A surface of acidic helices and exposed loops poses a chemical problem: a binder must cover its nonpolar patches while compensating the polar groups it takes away from water. Here that surface belongs to a fungal ferroxidase, and the binder is a nanobody. All structures and outcomes are computed, and none has been confirmed by experiment.

Target sequence: MSIGEYHQCSDETLDLIVENLEAIGDETEIDGFDVEYSQGVMTLKLGAHGTYVINKQPPNQQIWLSSPKSGPKRYDYDKESNKWFYHRDNHTLDGLLNEELSEALGQPIDVLAH

Starting nanobody: QLQLVESGGGLVQAGGSLRLSCTASGSASIMGWFRQGPGKEREFVASIRWDGSKTYYVDSVKGRFTISRDNAKNTLYLQMNSLKSEDTAVYYCAAPDPSPPYSRSHWGKGTRVTVSS

Folding the sequences together gives this model.
Amino acid sequence: MSIGEYHQCSDETLDLIVENLEAIGDETEIDGFDVEYSQGVMTLKLGAHGTYVINKQPPNQQIWLSSPKSGPKRYDYDKESNKWFYHRDNHTLDGLLNEELSEALGQPIDVLAH
Amino acid sequence: QLQLVESGGGLVQAGGSLRLSCTASGSASIMGWFRQGPGKEREFVASIRWDGSKTYYVDSVKGRFTISRDNAKNTLYLQMNSLKSEDTAVYYCAAPDPSPPYSRSHWGKGTRVTVSS
Repeated sequence: MSIGEYHQCSDETLDLIVENLEAIGDETEIDGFDVEYSQGVMTLKLGAHGTYVINKQPPNQQIWLSSPKSGPKRYDYDKESNKWFYHRDNHTLDGLLNEELSEALGQPIDVLAH
Repeated sequence: QLQLVESGGGLVQAGGSLRLSCTASGSASIMGWFRQGPGKEREFVASIRWDGSKTYYVDSVKGRFTISRDNAKNTLYLQMNSLKSEDTAVYYCAAPDPSPPYSRSHWGKGTRVTVSS
């Protein structure tokens, strides 16, 4: 994958996630909810549930996640499915976020809804 | 105007099984089951994407509960096996709004499950 394709795919994914998380933050009752995204680094604060950091990693053409629940993950892009996979067990970035955030926020979450 | 109607709750002995159903008036990108036990806050149980490709479960039900959906019938299922007294709760079907902003949730009225020891 070219570096230009990498930025296009990673930006599309993270921009949509940020948009959906901002909308969720407008409806949530959880104190300390905050999402920031700047220069390829997203920080999602969930108050007492901790802080997620999700960043682009261009040298590896990956997206990296630090989850306060499940720890660090590194995702590779699959062009056929347009998804970011954790190669160890084939779960996806959105799958992990949907599961952990649905549990933390007590509502059904789809970070890639559009 | 997404409407969700749960059914299949009841009284069951510990170790038993129940299957819950949720009929939706339309489709959603993800649907889920949540439950609220006596004196407890509502908690996540399981969710499934519209295409069935991903299922998610809270740790306490893994291996015992199975979520599935039949998109032709707009119906979500929760097969609950090896039930325990701590599974006693009102079970709610929920989904995000199919329209922007997708942040709002639609909830059914719930179906009661009581597990007797």

Numbering runs sequentially along each chain and follows no antibody scheme. Each round mutates the incumbent, the best design so far.

Round 1 tries Ile30→Trp, and the predicted interface is less stable. Isoleucine only grazes target Asn98, Ile109 and Asp110, while the tryptophan variant has no reliable placement on the target. The indole may be too bulky here. The starting design stays.

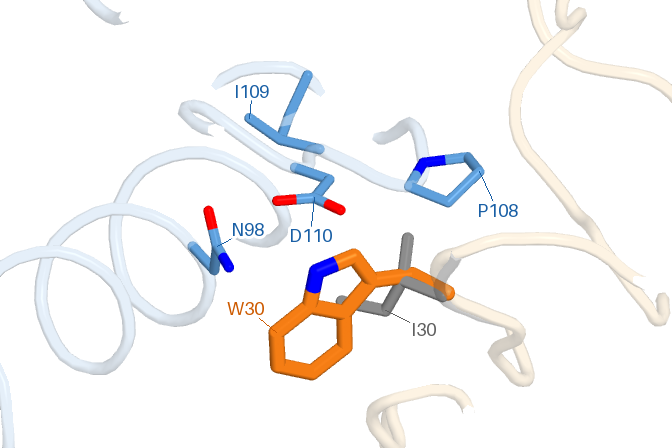
Ile30→Trp laid onto the earlier pose, with the old side chain gray, the new one orange, and target Asn98, Pro108, Ile109 and Asp110 blue. These views use one predicted model apiece and draw its polar contacts as dashes; the text follows the consensus of the predictions, so the two can differ.

In round 2, the modelled grip of the Pro96→Gln variant tightens. Proline rests on target Pro108, whereas glutamine lies against Ile109 and Asp110 and hydrogen-bonds to the Asp110 backbone. Its amide probably helps by satisfying an exposed polar group of the loop.

Elsewhere, binder Ile30 gains contact with target Pro108, and binder Pro101 with target Ala23. The binder gives up Ser29's hydrogen bond to target Asp110, Arg104's salt bridge to target Glu27 and Trp107's contact with target Pro108. Gln96 is carried forward.

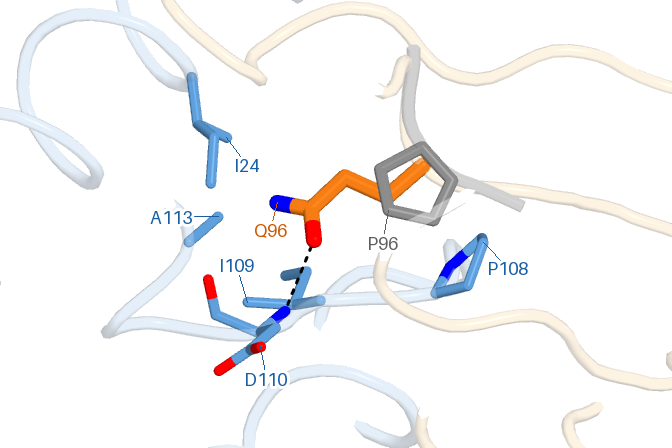
Pro96→Gln beside target Pro108, Ile109 and Asp110.

Round 3's Ala94→Val form is predicted to grip far less tightly. Alanine's methyl group sits against target Pro108, and with valine no dependable pose emerges. The fit seems too close for a larger side chain, and Ala94 stays.

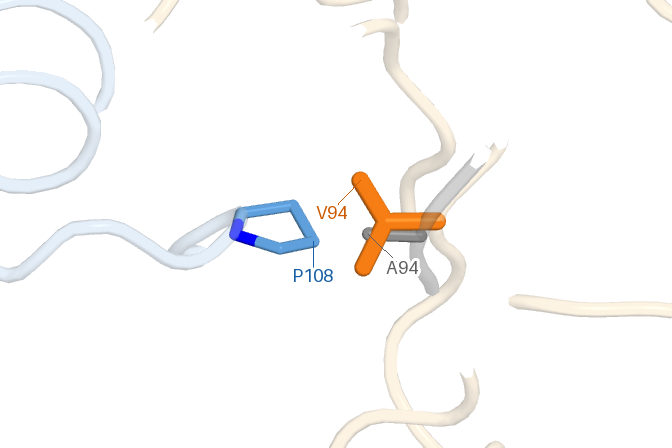
Ala94→Val beside target Pro108.

After Ile30→Leu/Tyr56→Trp in round 4, the computed interface is far less stable. In the incumbent, Ile30 lies along target Pro108, Ile109 and Asp110, and Tyr56 covers target Gly95, Asn98 and Glu99. The variant cannot be placed with confidence and is dropped. Either change of shape could be responsible.

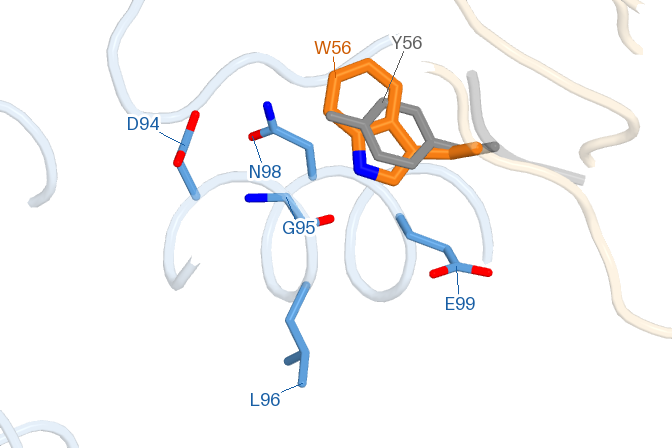
Tyr56→Trp near target Gly95, Asn98 and Glu99.

With Ile30→Ser in round 5, the expected grip loosens sharply. No trustworthy pose remains to replace isoleucine's contacts with target Pro108, Ile109 and Asp110. Since both a small polar residue and a large aromatic one fare poorly, the position may need a moderately sized hydrocarbon. Ile30 stays.

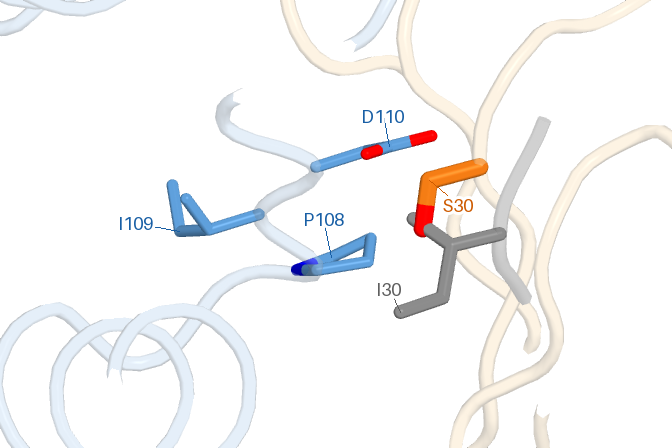
Ile30→Ser beside target Pro108, Ile109 and Asp110.

The Gln96→Tyr form in round 6 is modelled to hold the target far less tightly. Glutamine meets target Ile109 and bonds to the Asp110 backbone, but the tyrosine variant finds no clear placement. A rigid ring probably cannot reproduce the reach of the flexible amide. Gln96 stays.

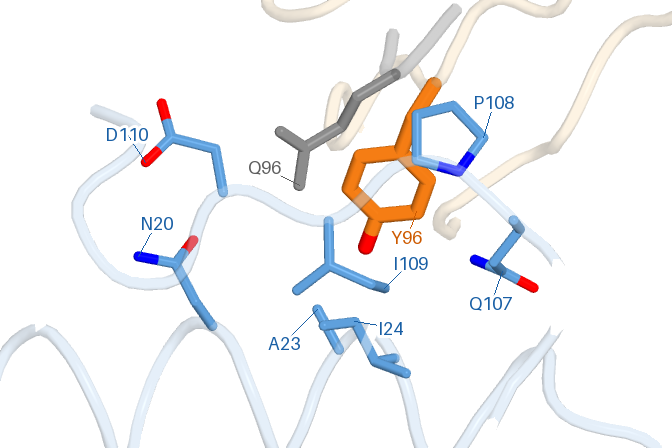
Gln96→Tyr among target Ile24, Pro108, Ile109 and Asp110.

Round 7 tries Tyr102→Phe, and the predicted interface is about as stable as before. Both rings lie against target Ala113 and His114, but phenylalanine loses the hydrogen bond to the His114 backbone. That suggests the ring matters more than its hydroxyl. The incumbent keeps tyrosine.

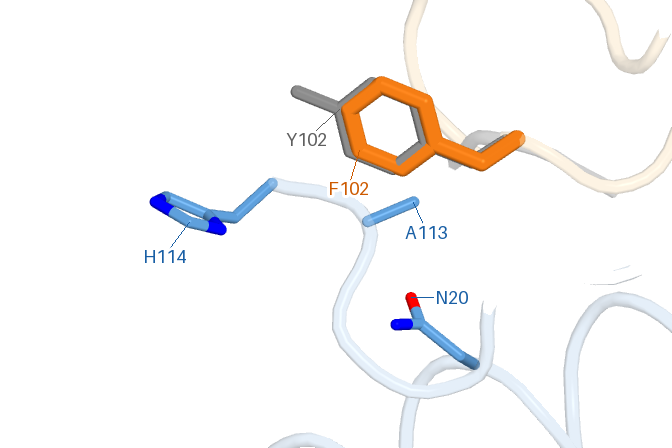
Tyr102→Phe near target Asn20, Ala113 and His114.

In round 8, the computed grip of the Lys54→Ser/Pro98→Ala variant tightens. Neither position makes lasting contact with the target before or after, although binder Gln96 now also touches target Pro108. The contacts do not readily explain the gain, and neither mutation can be credited alone. Both are carried forward.

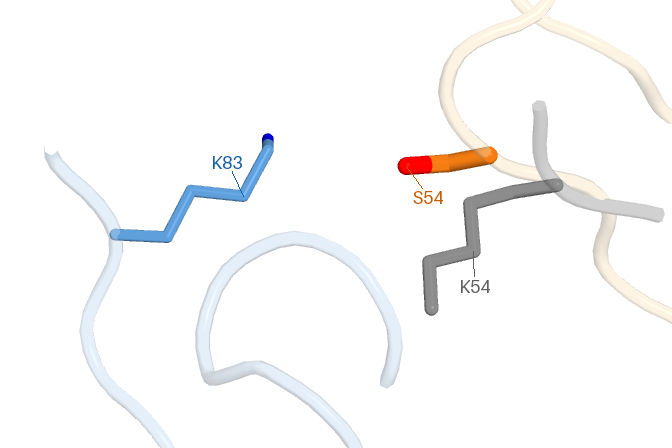
Lys54→Ser with target Lys83.

Round 9's Ala94→Tyr/Arg104→Ser form is expected to grip far less tightly. The original residues touch target Pro108 and Glu27, respectively, and the variant has no reliable pose. Crowding at binder position 94 would agree with the valine result, but losing arginine may also matter. Neither mutation is kept.

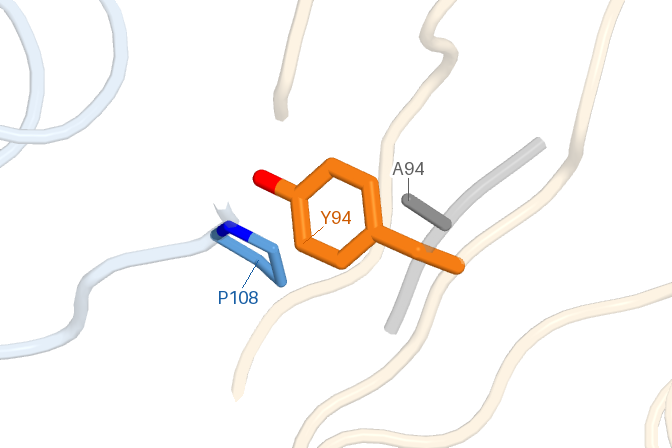
Ala94→Tyr beside target Pro108.

After Pro101→Thr in round 10, the modelled interface is less stable. Proline sits against target Ala23, which threonine only brushes. Binder Pro100 gains contact with target His114, but binder Tyr102 loses its hold on Ala113 and His114, hydrogen bond included. Proline's rigidity may position the neighbouring ring, and Pro101 stays.

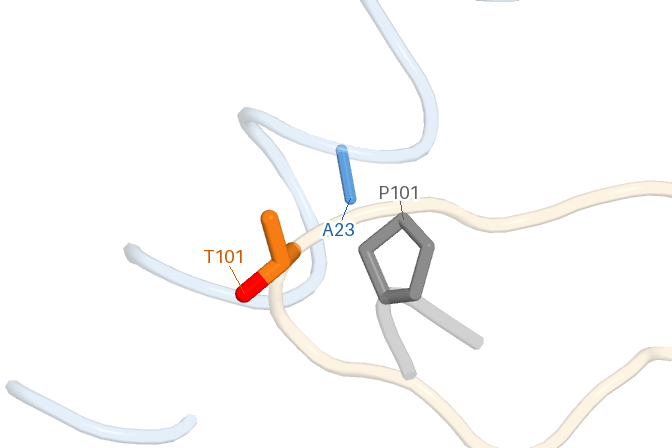
Pro101→Thr beside target Ala23.

With Arg49→Asn/Ala94→Tyr in round 11, the predicted grip loosens greatly. Binder Arg49 forms a salt bridge with target Asp110, despite lying near the positive Lys83, and binder Ala94 touches target Pro108. The variant yields no convincing pose and is discarded. Bulk at position 94 is again a suspect, though its effect cannot be separated from removal of the salt bridge.

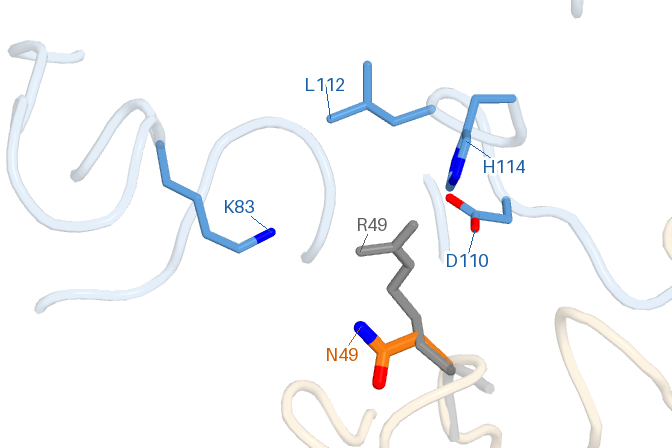
Arg49→Asn laid onto the earlier pose, with target Lys83 and Asp110.

The Tyr102→Asp form in round 12 is computed to grip less tightly. A ring lying on target Ala113 and His114 gives way to a carboxylate near target Glu27. Binder Ser103 loses contact with that glutamate, while binder Ser105 gains a hydrogen bond to target Gln107. Lost packing and charge repulsion probably both contribute, which fits the tolerance for phenylalanine. Tyr102 stays.

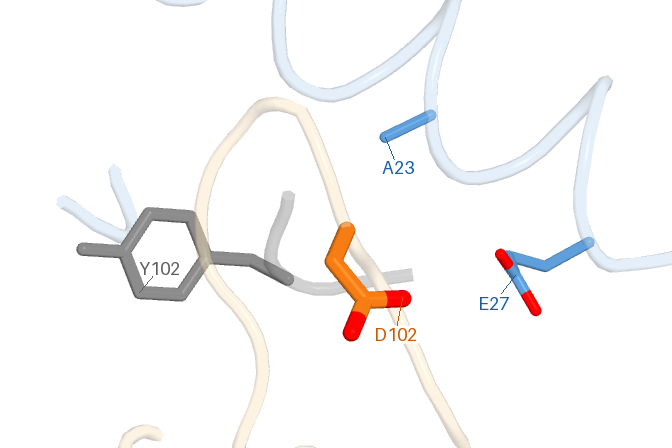
Tyr102→Asp with the old binder laid onto the new pose, near target Ala23 and Glu27.

Round 13 tries Ser105→Lys, and the modelled interface is roughly as stable as before. Serine skims target Gln107 and Pro108, whereas lysine rests on both and hydrogen-bonds to the Pro108 backbone. Meanwhile, binder Tyr102 loses its bond to target His114. The cost of ordering a long side chain may help cancel the added contacts. Ser105 stays.

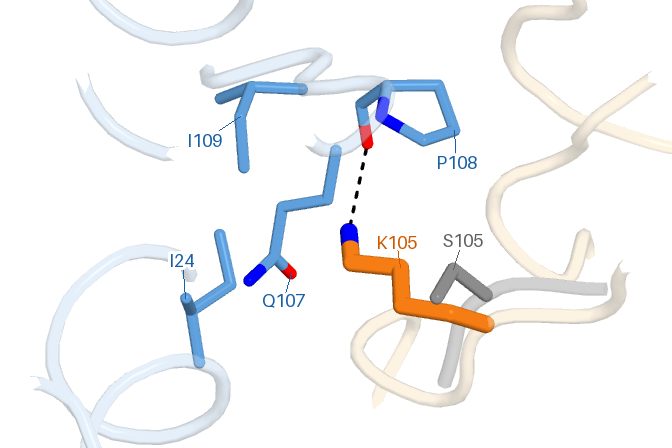
Ser105→Lys beside target Gln107 and Pro108.

In round 14, the expected grip of the Ile30→Lys variant loosens sharply. Isoleucine's fit against target Pro108, Ile109 and Asp110 gives way to an uncertain placement. Even with an aspartate nearby, this spot appears to prefer a compact nonpolar group to a long charged one. Ile30 stays.

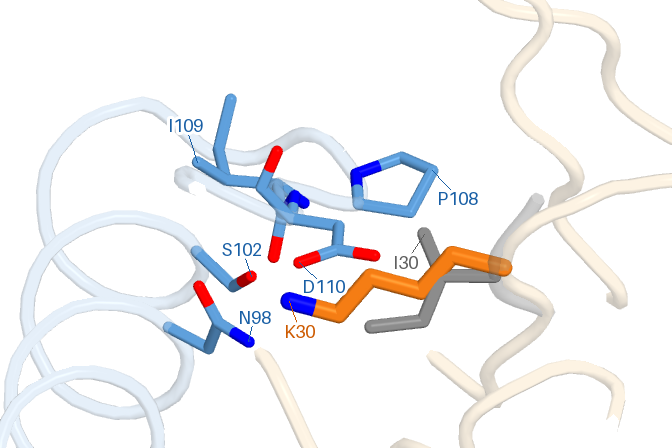
Ile30→Lys laid onto the earlier pose, beside target Pro108, Ile109 and Asp110.

Round 15's Gly52→Asp form is predicted to grip far more tightly. Glycine makes no lasting contact, but aspartate forms a salt bridge with target Lys83. That lysine also lies near binder Arg49, so the carboxylate may both add attraction and ease repulsion between the positive charges. Binder Ser105 gains a hydrogen bond to target Gln107 as well. Asp52 is carried forward.

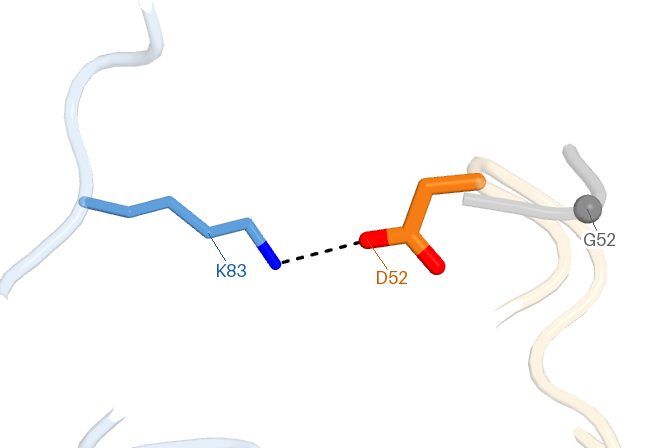
Gly52→Asp with target Lys83.

After Ser29→Gly in round 16, the computed interface is about as stable as before. Serine grazes target Asp110 and Ala113, and glycine has no consistent partner. Binder Arg49 and Arg104 gain salt bridges to target Asp94 and Glu27, respectively. Binder Ser105 trades its bond to target Gln107 for contact with Pro108, and binder Gln96 loses contact with target Ile109. These shifts seem to balance, and Ser29 stays.

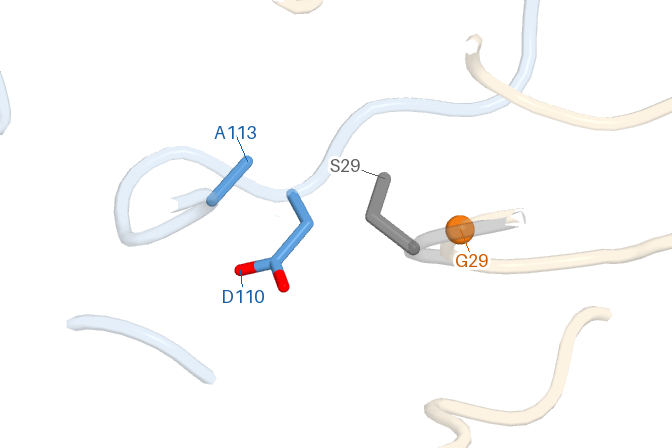
Ser29→Gly near target Asp110 and Ala113.

The best design carries Gly52→Asp/Lys54→Ser/Pro96→Gln/Pro98→Ala and is predicted to bind far better than the starting nanobody.

Final sequence: QLQLVESGGGLVQAGGSLRLSCTASGSASIMGWFRQGPGKEREFVASIRWDDSSTYYVDSVKGRFTISRDNAKNTLYLQMNSLKSEDTAVYYCAAQDASPPYSRSHWGKGTRVTVSS

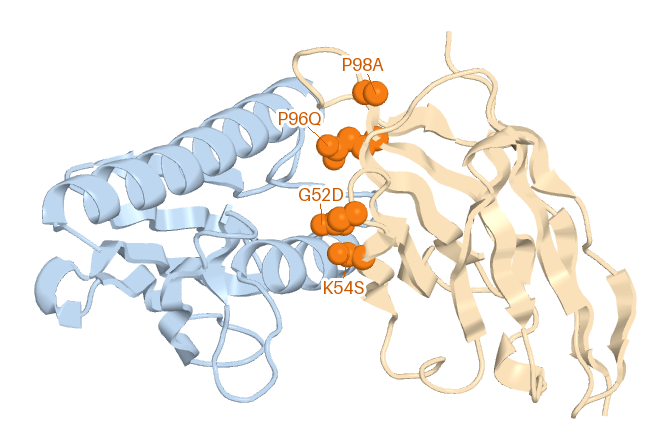
The whole final complex, with the target pale blue, the binder pale orange and the mutated side chains as orange spheres.

The predictions favor a binder that fits closely around the target loop from Gly106 to Asp110. On the binder, that means a branched hydrocarbon at Ile30, a small side chain at Ala94 and an amide that reaches the backbone at Gln96. The binder's aromatic Phe34 and Trp107 also meet this loop, and Phe44 and Tyr56 cover the adjoining helix, though none is tested alone.

Around this core, the predictions favor an acid at binder position 52 facing target Lys83, and an aromatic ring at 102, supported by Pro101, against target Ala113 and His114. Binder Ser54 and Ala98 are supported only as a pair, while positions 29 and 105 tolerate the changes tried. The changes to avoid in the binder are enlarging Ala94, replacing Ile30 or Pro101, putting a bulky ring at 96, and placing an acid at 102 near target Glu27.